# A nanobody against the acidic face of a DUF2442 protein

The chemical problem at this site is how to cover a surface crowded with carboxylates. Aspartates and glutamates line a largely helical face, interspersed with tryptophans and aliphatic side chains, and any acid that a binder buries needs a partner to replace its water. The target is a DUF2442 domain-containing protein from Gammaproteobacteria, and the binder is a 124-residue nanobody. All structures here are computed, and the effect of each swap is inferred from those predictions, not measured.

Target sequence: MNTPIDLKLDGKTVARITACSYETPWATGKVEFEDQSLFKKLIAVTSMSSFDLEMDELGLEDDEEERIWNSKLGELGISWDDLKLDHDGRWAISPADSDSQPIFSPRFYESGFMDWRQ

Starting nanobody: QVQLQESGGGLVQPGGSLRLSCAASGRLRVSGATGWFRQAPGKGREFVASIYKGSDVTDYTDSVKGRFTISRDNAKNTMYLQMNNLKPEDTATYYCARKKSFPGTLRAEEYEHWGQGTQVTVSS

This is the structural model for those sequences.
């Protein structure tokens, strides 16, 4: 699959992916967004997903979990609605001159890279 | 162990309304979600609606927006789907499901626990 690859959210191109590599089941690529605000938000959502896994291990009571969870959203500058950006089914890639292919579990990093599953 | 039981299905005329309930046992984390899926004969399970436990943030498939409303009562560990202006294409077995954490609420594969289903039939 040759670069540049279009990264699509809900059928709309939001970024281009270059420098792809593949280590099953993950692909990695350098990603360039036109909308930097969107890219920063996606990085925050990725961070929230990692934090959620850490919290699962703590076994907190409901009230404490809710408080800590909402505090972390505030720290990352994202809302509950922003978590929808992590929905599988909304994301696809499209190589030049090719049909879109769905991707799963996209993750975005401050390094300017992303990874995903096909 | 989590168990889910749907109720409220039935036969209704086009334009009618039904309210589905999903009673659950077991704890759901703040980041978890409850959803409704439906399956018409000969088809796969289709996402209908979802709601997070920790907020009122919801999602709906396009064909039900404006007609269906998902809600929850955390104290009763129960989720609801209010279905208005029903159409024959809404005919399906409706399943409630739970996933213990985000991300993703739109795909059936992301849900760990499922009810047995309740039938909704919309016919003249």
């Amino acid at each position: 699959m040759n670069t540049p690859i279009d990264l699509k959210l809900d059928g709309k191109t939001v970024a281009r992916i270059t420098a792809c590599s593949y280590e099953t089941p993950w692909a990695t690529g350098k990603v360039e967004f036109e909308d930097q605000s969107l890219f920063k938000k996606l990085i925050a959502v990725t961070s929230m997903s990692s934090f959620d896994l850490e919290m699962d291990e703590l076994g907190l009571e409901d009230d404490e979990e809710e408080r800590i969870w909402n505090s972390k959203l505030g720290e990352l500058g994202i809302s509950w609605d922003d978590l929808k950006l992590d929905h599988d089914g909304r994301w696809a890639i499209s190589p030049a001159d090719s049909d879109s292919q769905p991707i799963f579990s996209p993750r975005f990093y401050e390094s300017g890279f992303m990874d995903w599953r096909q | 162990q989590v168990q889910l039981q749907e109720s409220g299905g039935g036969l209704v005329q086009p334009g009618g309304s039904l309210r589905l309930s999903c009673a659950a046992s077991g704890r759901l984390r703040v980041s978890g979600a409850t959803g409704w899926f439906r399956q018409a004969p000969g088809k796969g399970r289709e996402f209908v609606a979802s709601i997070y436990k920790g907020s009122d943030v919801t999602d709906y498939t396009d064909s039900v927006k404006g007609r269906f409303t998902i809600s929850r009562d955390n104290a009763k560990n129960t989720m609801y789907l209010q279905m208005n202006n029903l159409k024959p294409e809404d005919t399906a077995t409706y399943y409630c499901a739970r996933k213990k954490s985000f991300p993703g609420t739109l795909r059936a594969e992301e849900y760990e626990h499922w009810g047995q289903g309740t039938q909704v039939t919309v016919s003249s």

Numbering is sequential along each chain and follows no antibody scheme. In the starting model, CDR1 faces the target's acids from D52 to E66, CDR2 lies across its W80 and K84, and CDR3 runs from its M48 to D88. Each design is built on the best design so far and compared with it.

## The acidic helix and the loop around H87

The first design makes the swap S101->R in CDR3, where the serine only grazes the target's D52. The predicted ranking is essentially unchanged, and the swap is dropped. The arginine forms a salt bridge with D52, a hydrogen bond to the backbone of target S49 and a contact with L53, but these may only repay the cost of desolvating the charges.

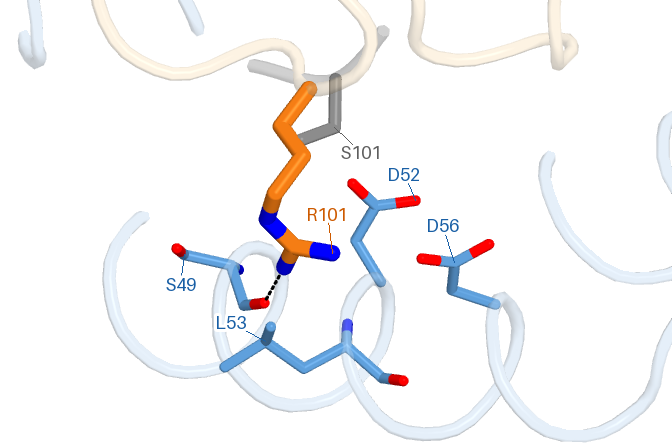
S101->R beside target S49, D52, L53 and D56, with the old side chain gray, the new one orange and the target's residues blue, as in all the close-ups. The close-ups each come from a single predicted structure, whose polar contacts are dashed; the text goes by what most predictions agree on, which may be fewer bonds.

T105->S removes a methyl group from a CDR3 residue that brushes the target's H87. The swap is predicted to be tolerated but brings no gain, so threonine stays. Serine remains at the margin of target H87 and D88, suggesting that the methyl does little in this pose.

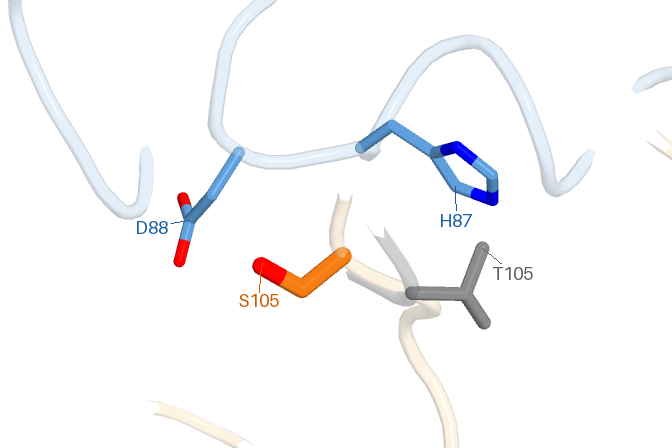
T105->S near target H87 and D88.

R29->Y comes together with G104->V. The binder's R29 forms salt bridges with target D52, D56 and E65, while its G104 lightly touches target D86, H87 and D88. This design ranks lower and is set aside. Tyrosine hydrogen-bonds to D56, and the valine's backbone to H87. The lost salt bridges are a likely cost, although the two swaps cannot be separated here.

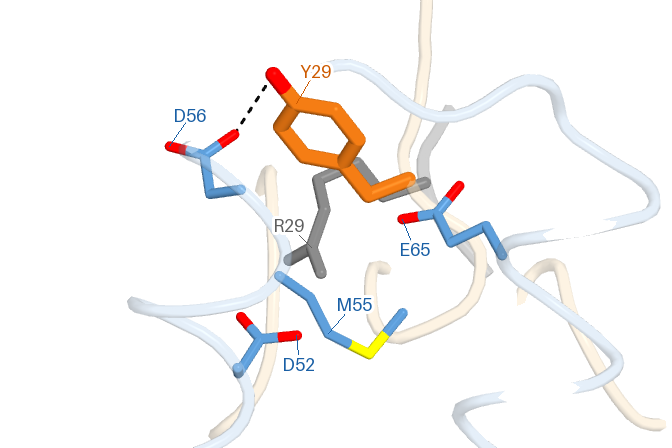
R29->Y among target D52, M55, D56 and E65.

The next design pairs D59->N, in a CDR2 residue resting against the target's K84, with S101->Y, at the serine near target D52. It is predicted to bind more tightly and becomes the best design so far. The tyrosine lies against target L53 and hydrogen-bonds to D56, and the neighbouring binder F102 gains a backbone hydrogen bond to D52. The binder's N59 and framework F47 both reach target H87. More buried surface and less negative charge could each help, so the credit belongs to the pair.

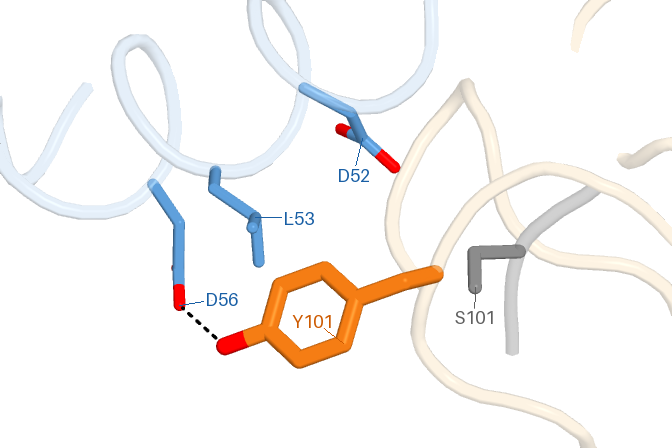
S101->Y beside target D52, L53 and D56.

V57->N and Y101->H alter a CDR2 valine that touches target W80 and K84 and the tyrosine that meets L53 and D56. Together they are predicted to diminish binding, and neither is kept. Both replacements retain those contacts, but the binder's F102 loses its backbone bond to D52. The more polar side chains may be poorer partners for W80 and L53.

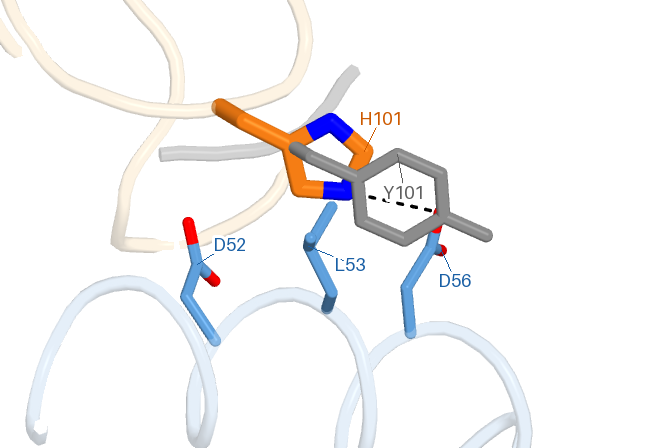
Y101->H with target D52, L53 and D56.

## The CDR3 tip and the CDR1 contacts

F102->S removes a CDR3 ring that sits among target V45, M48, S49, D52, W69, L83 and D86. The design is predicted to bind more weakly, and phenylalanine stays. Serine finds no lasting contact. Although the binder's Y101 now reaches M48 and S49, it apparently cannot make up for vacating this largely hydrophobic pocket.

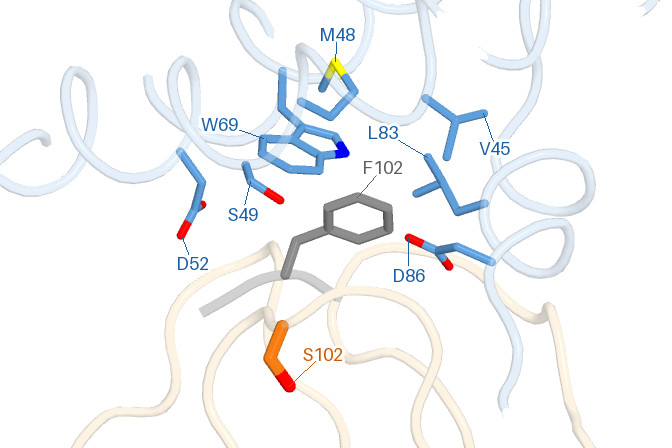
F102->S amid target V45, M48, S49, W69 and L83.

L106->G strips the side chain from a CDR3 residue lying against the target's D88 and F104. It is predicted to boost binding, giving a new best design so far. Glycine hardly touches the target, but CDR2 gains contacts: Y52 with target L83, V57 with D81 and N59 with K84. Some others go, including the salt bridge from binder K53 to target D62. Less bulk or a freer backbone may let the loops settle more comfortably.

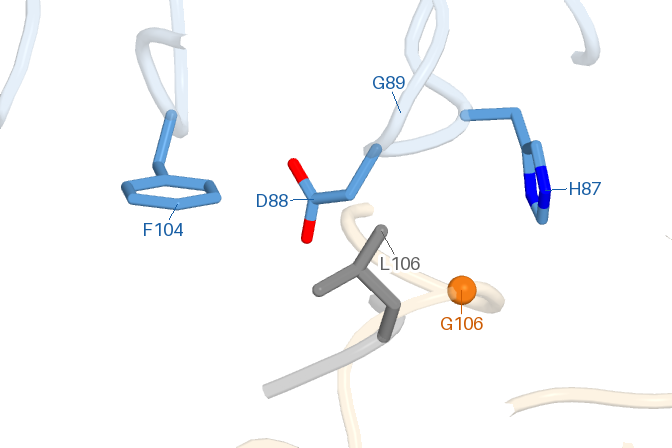
L106->G near target H87, D88 and F104.

R29->Y now appears alone, replacing the CDR1 arginine that bridges target D52, D56 and E65. The swap is predicted to be damaging and is discarded. Tyrosine hydrogen-bonds to D52 and lies against M55, D56 and E65, while the binder's F102 loses its backbone bond to D52. Both designs with this tyrosine rank lower, which suggests that the acid cluster needs a positive charge more than extra contact area.

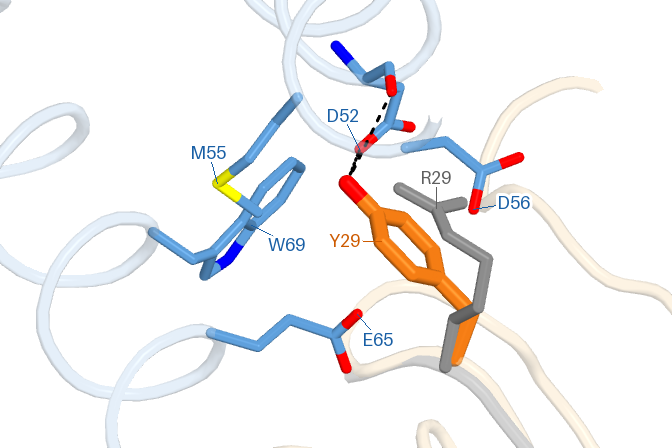
R29->Y against target D52, M55, D56 and E65.

V30->K is combined with Y101->R. The binder's V30 nestles among target E65, E66, W69 and W80, with a backbone hydrogen bond to E65, and its Y101 covers D52, L53 and D56. This design ranks far lower and is dropped. The model cannot place it reliably, so there are no new contacts to interpret. Arginine at 101 was tolerated earlier, casting suspicion on a lysine forced between tryptophans, but this time it displaces a tyrosine and could share the blame.

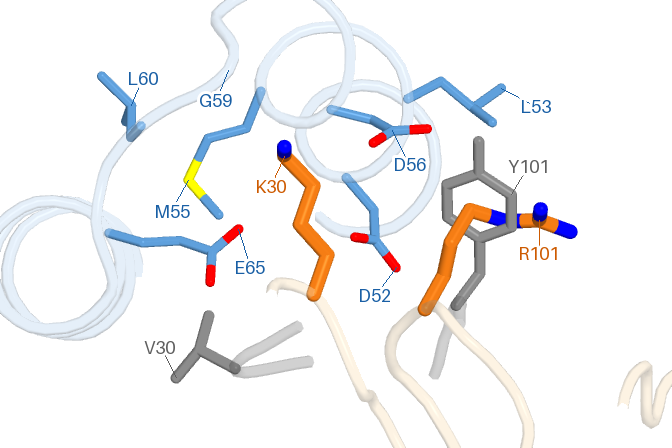
V30->K and Y101->R laid onto the earlier design's pose, near target D52, L53, D56 and E65.

A33->V changes a CDR1 residue with no persistent target contact, and P103->T a CDR3 proline that skims target S49, D52 and D86. The pair is predicted to be advantageous, and both swaps enter the best design so far. Threonine rests against D86, while valine stays off the target. Releasing the proline's backbone restraint or firming up the nanobody's own packing might help, but the contacts explain little.

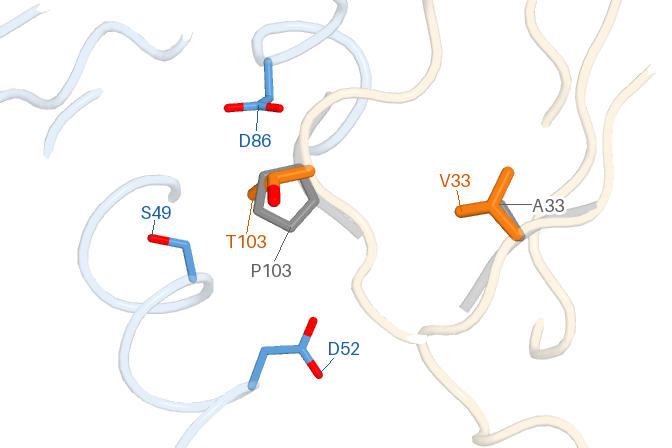
P103->T and A33->V, shown with target S49, D52 and D86.

R27->L and F102->Y are made together. The binder's R27 forms salt bridges with target D62 and E65 and a hydrogen bond to the L60 backbone, while its F102 fills the pocket by W69. The design is predicted to bind far more weakly and is rejected. Leucine retains only a glancing contact with D62. Tyrosine stays in the pocket and hydrogen-bonds to the backbone of target V45 and S49. The lost charge pairing is the more obvious cost, though burying a hydroxyl may add to it.

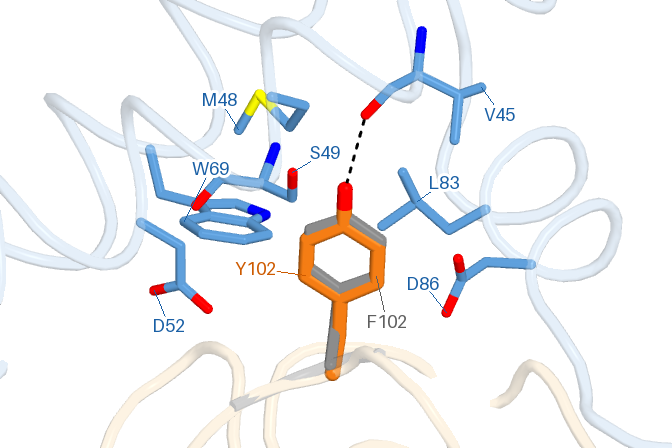
F102->Y amid target V45, M48, S49, W69 and L83.

## The rim at D86 and the surface around W80

G106->K puts a side chain on the CDR3 glycine, whose backbone now hydrogen-bonds to the target's H87. The design ranks lower, so glycine remains. Lysine scarcely reaches target D88, and the contacts from binder F47 to H87 and from binder Y52 to target L83 disappear. Since leucine also ranks below glycine, this position probably needs compactness or backbone freedom.

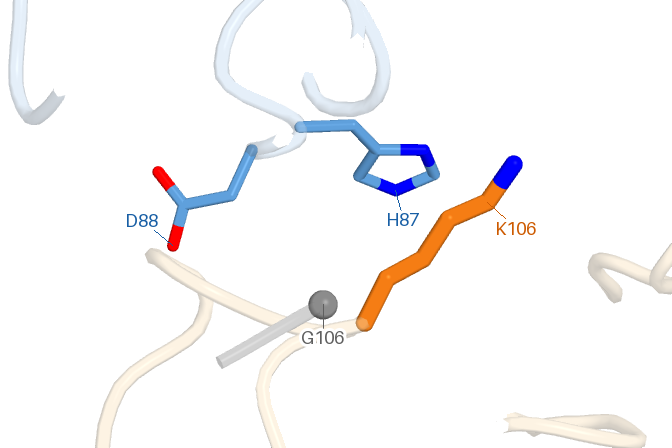
G106->K near target H87 and D88.

S55->L and T103->R replace a CDR2 serine touching the target's W80 and the CDR3 threonine against its D86. The combination is predicted to be severely damaging and is not carried forward. Leucine still meets W80. Arginine forms a salt bridge with D86 and hydrogen bonds to the backbone of target S105 and P106, but also comes close to the target's own R107. That repulsion may outweigh the new bonds, although the leucine could contribute too.

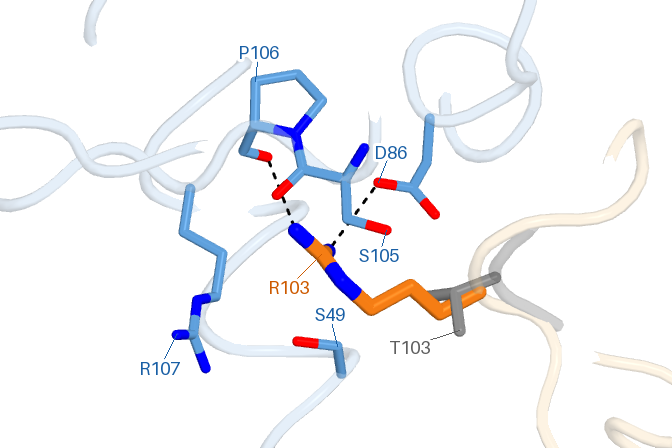
T103->R with the target's D86, S105, P106 and R107.

Y52->L and S55->E both fall in CDR2, where the tyrosine touches target W80 and L83 and the serine touches W80. They are predicted to diminish binding, and both are dropped. Leucine keeps W80 but loses L83, and glutamate lands near the target's E66. Reduced packing and repulsion between acids are both plausible causes.

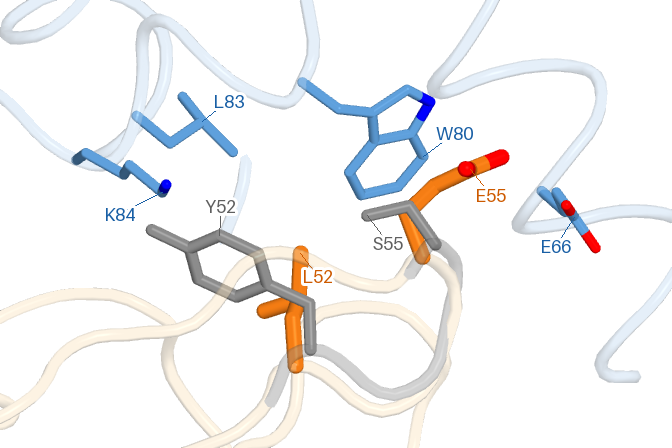
Y52->L and S55->E near target E66, W80, L83 and K84.

S55->M, at the same serine beside target W80, accompanies G104->Y, at a CDR3 glycine whose backbone hydrogen-bonds to target D86. This design ranks lower, leaving the best design so far unchanged. Methionine touches W80, while tyrosine preserves the backbone bond and adds a hydrogen bond to the target's S105. The contacts do not account for the decline; strain from replacing a loop glycine is one possibility.

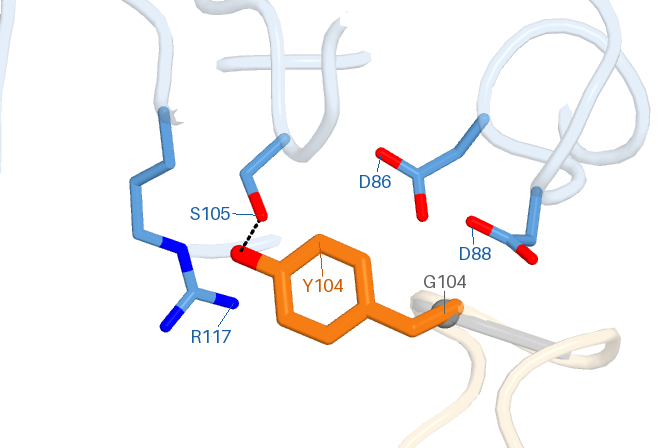
G104->Y among the target's D86, D88, S105 and R117.

N59->I changes the CDR2 asparagine lying against target K84 and H87. Predicted binding stays about the same, and asparagine is retained. Isoleucine touches the same residues, although binder T58 loses its backbone hydrogen bond to K84. The amide itself seems dispensable.

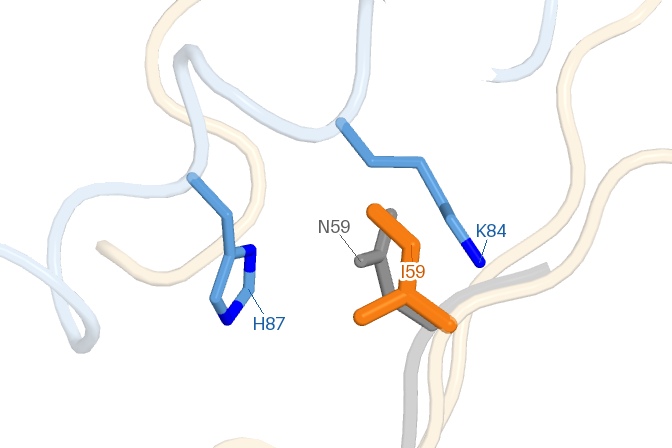
N59->I beside target K84 and H87.

Y101->E and T105->K replace the CDR3 tyrosine covering target D52, L53 and D56 and the threonine that now hydrogen-bonds to target H87. The design is predicted to bind much more weakly and is set aside. Both new side chains make only faint contact, and the binder's F102 loses its hold on target V45 and its backbone bond to D52. Glutamate is probably repelled by the aspartates, and lysine near the target's K84 may compound the problem.

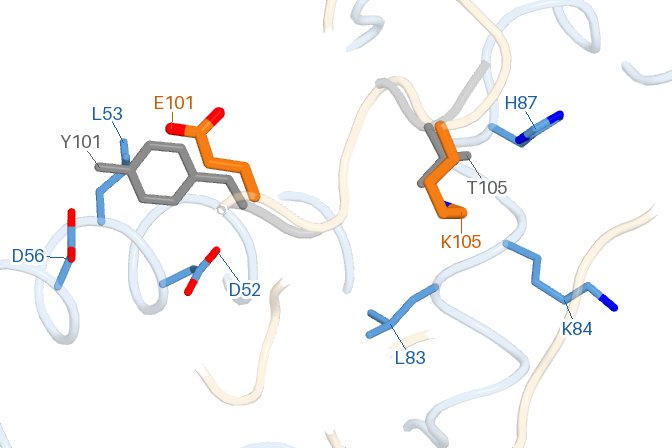
Y101->E and T105->K with target D52, L53, D56, L83, K84 and H87.

## The interface as a whole

The best design overall carries A33->V, D59->N, S101->Y, P103->T and L106->G. It ranks far higher than the starting nanobody, and its interface is predicted with confidence.

Final nanobody: QVQLQESGGGLVQPGGSLRLSCAASGRLRVSGVTGWFRQAPGKGREFVASIYKGSDVTNYTDSVKGRFTISRDNAKNTMYLQMNNLKPEDTATYYCARKKYFTGTGRAEEYEHWGQGTQVTVSS

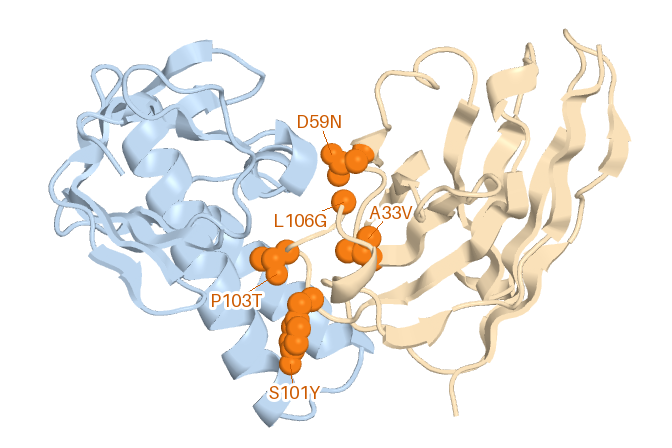
The final complex, with the target pale blue, the binder pale orange and the side chains that differ from the start as orange spheres.

The predictions favor a binder that meets the target's clustered acids with arginines and its hydrophobic patches with nonpolar groups. Single swaps give the clearest guidance: arginine at binder position 29 for target D52, D56 and E65, phenylalanine at 102 for the pocket lined by V45, M48, W69 and L83, and glycine at 106 beside the H87 loop.

Paired swaps more tentatively support the binder's R27 against target D62 and E65, its Y101 over L53 and D56, and its V30, Y52 and V57 around W80. They also favor small residues at binder positions 55, 103 and 104. Position 59 accepts asparagine or isoleucine, and 105 tolerated serine in the starting design.

The features to avoid appear to be acids facing the target's D52, D56 or E66, polar groups in place of hydrophobic packing, and long side chains at binder positions 103 to 106. Even on this acidic surface, the predictions favor positive charge only where it meets carboxylates without crowding the loop or approaching the target's own basic residues.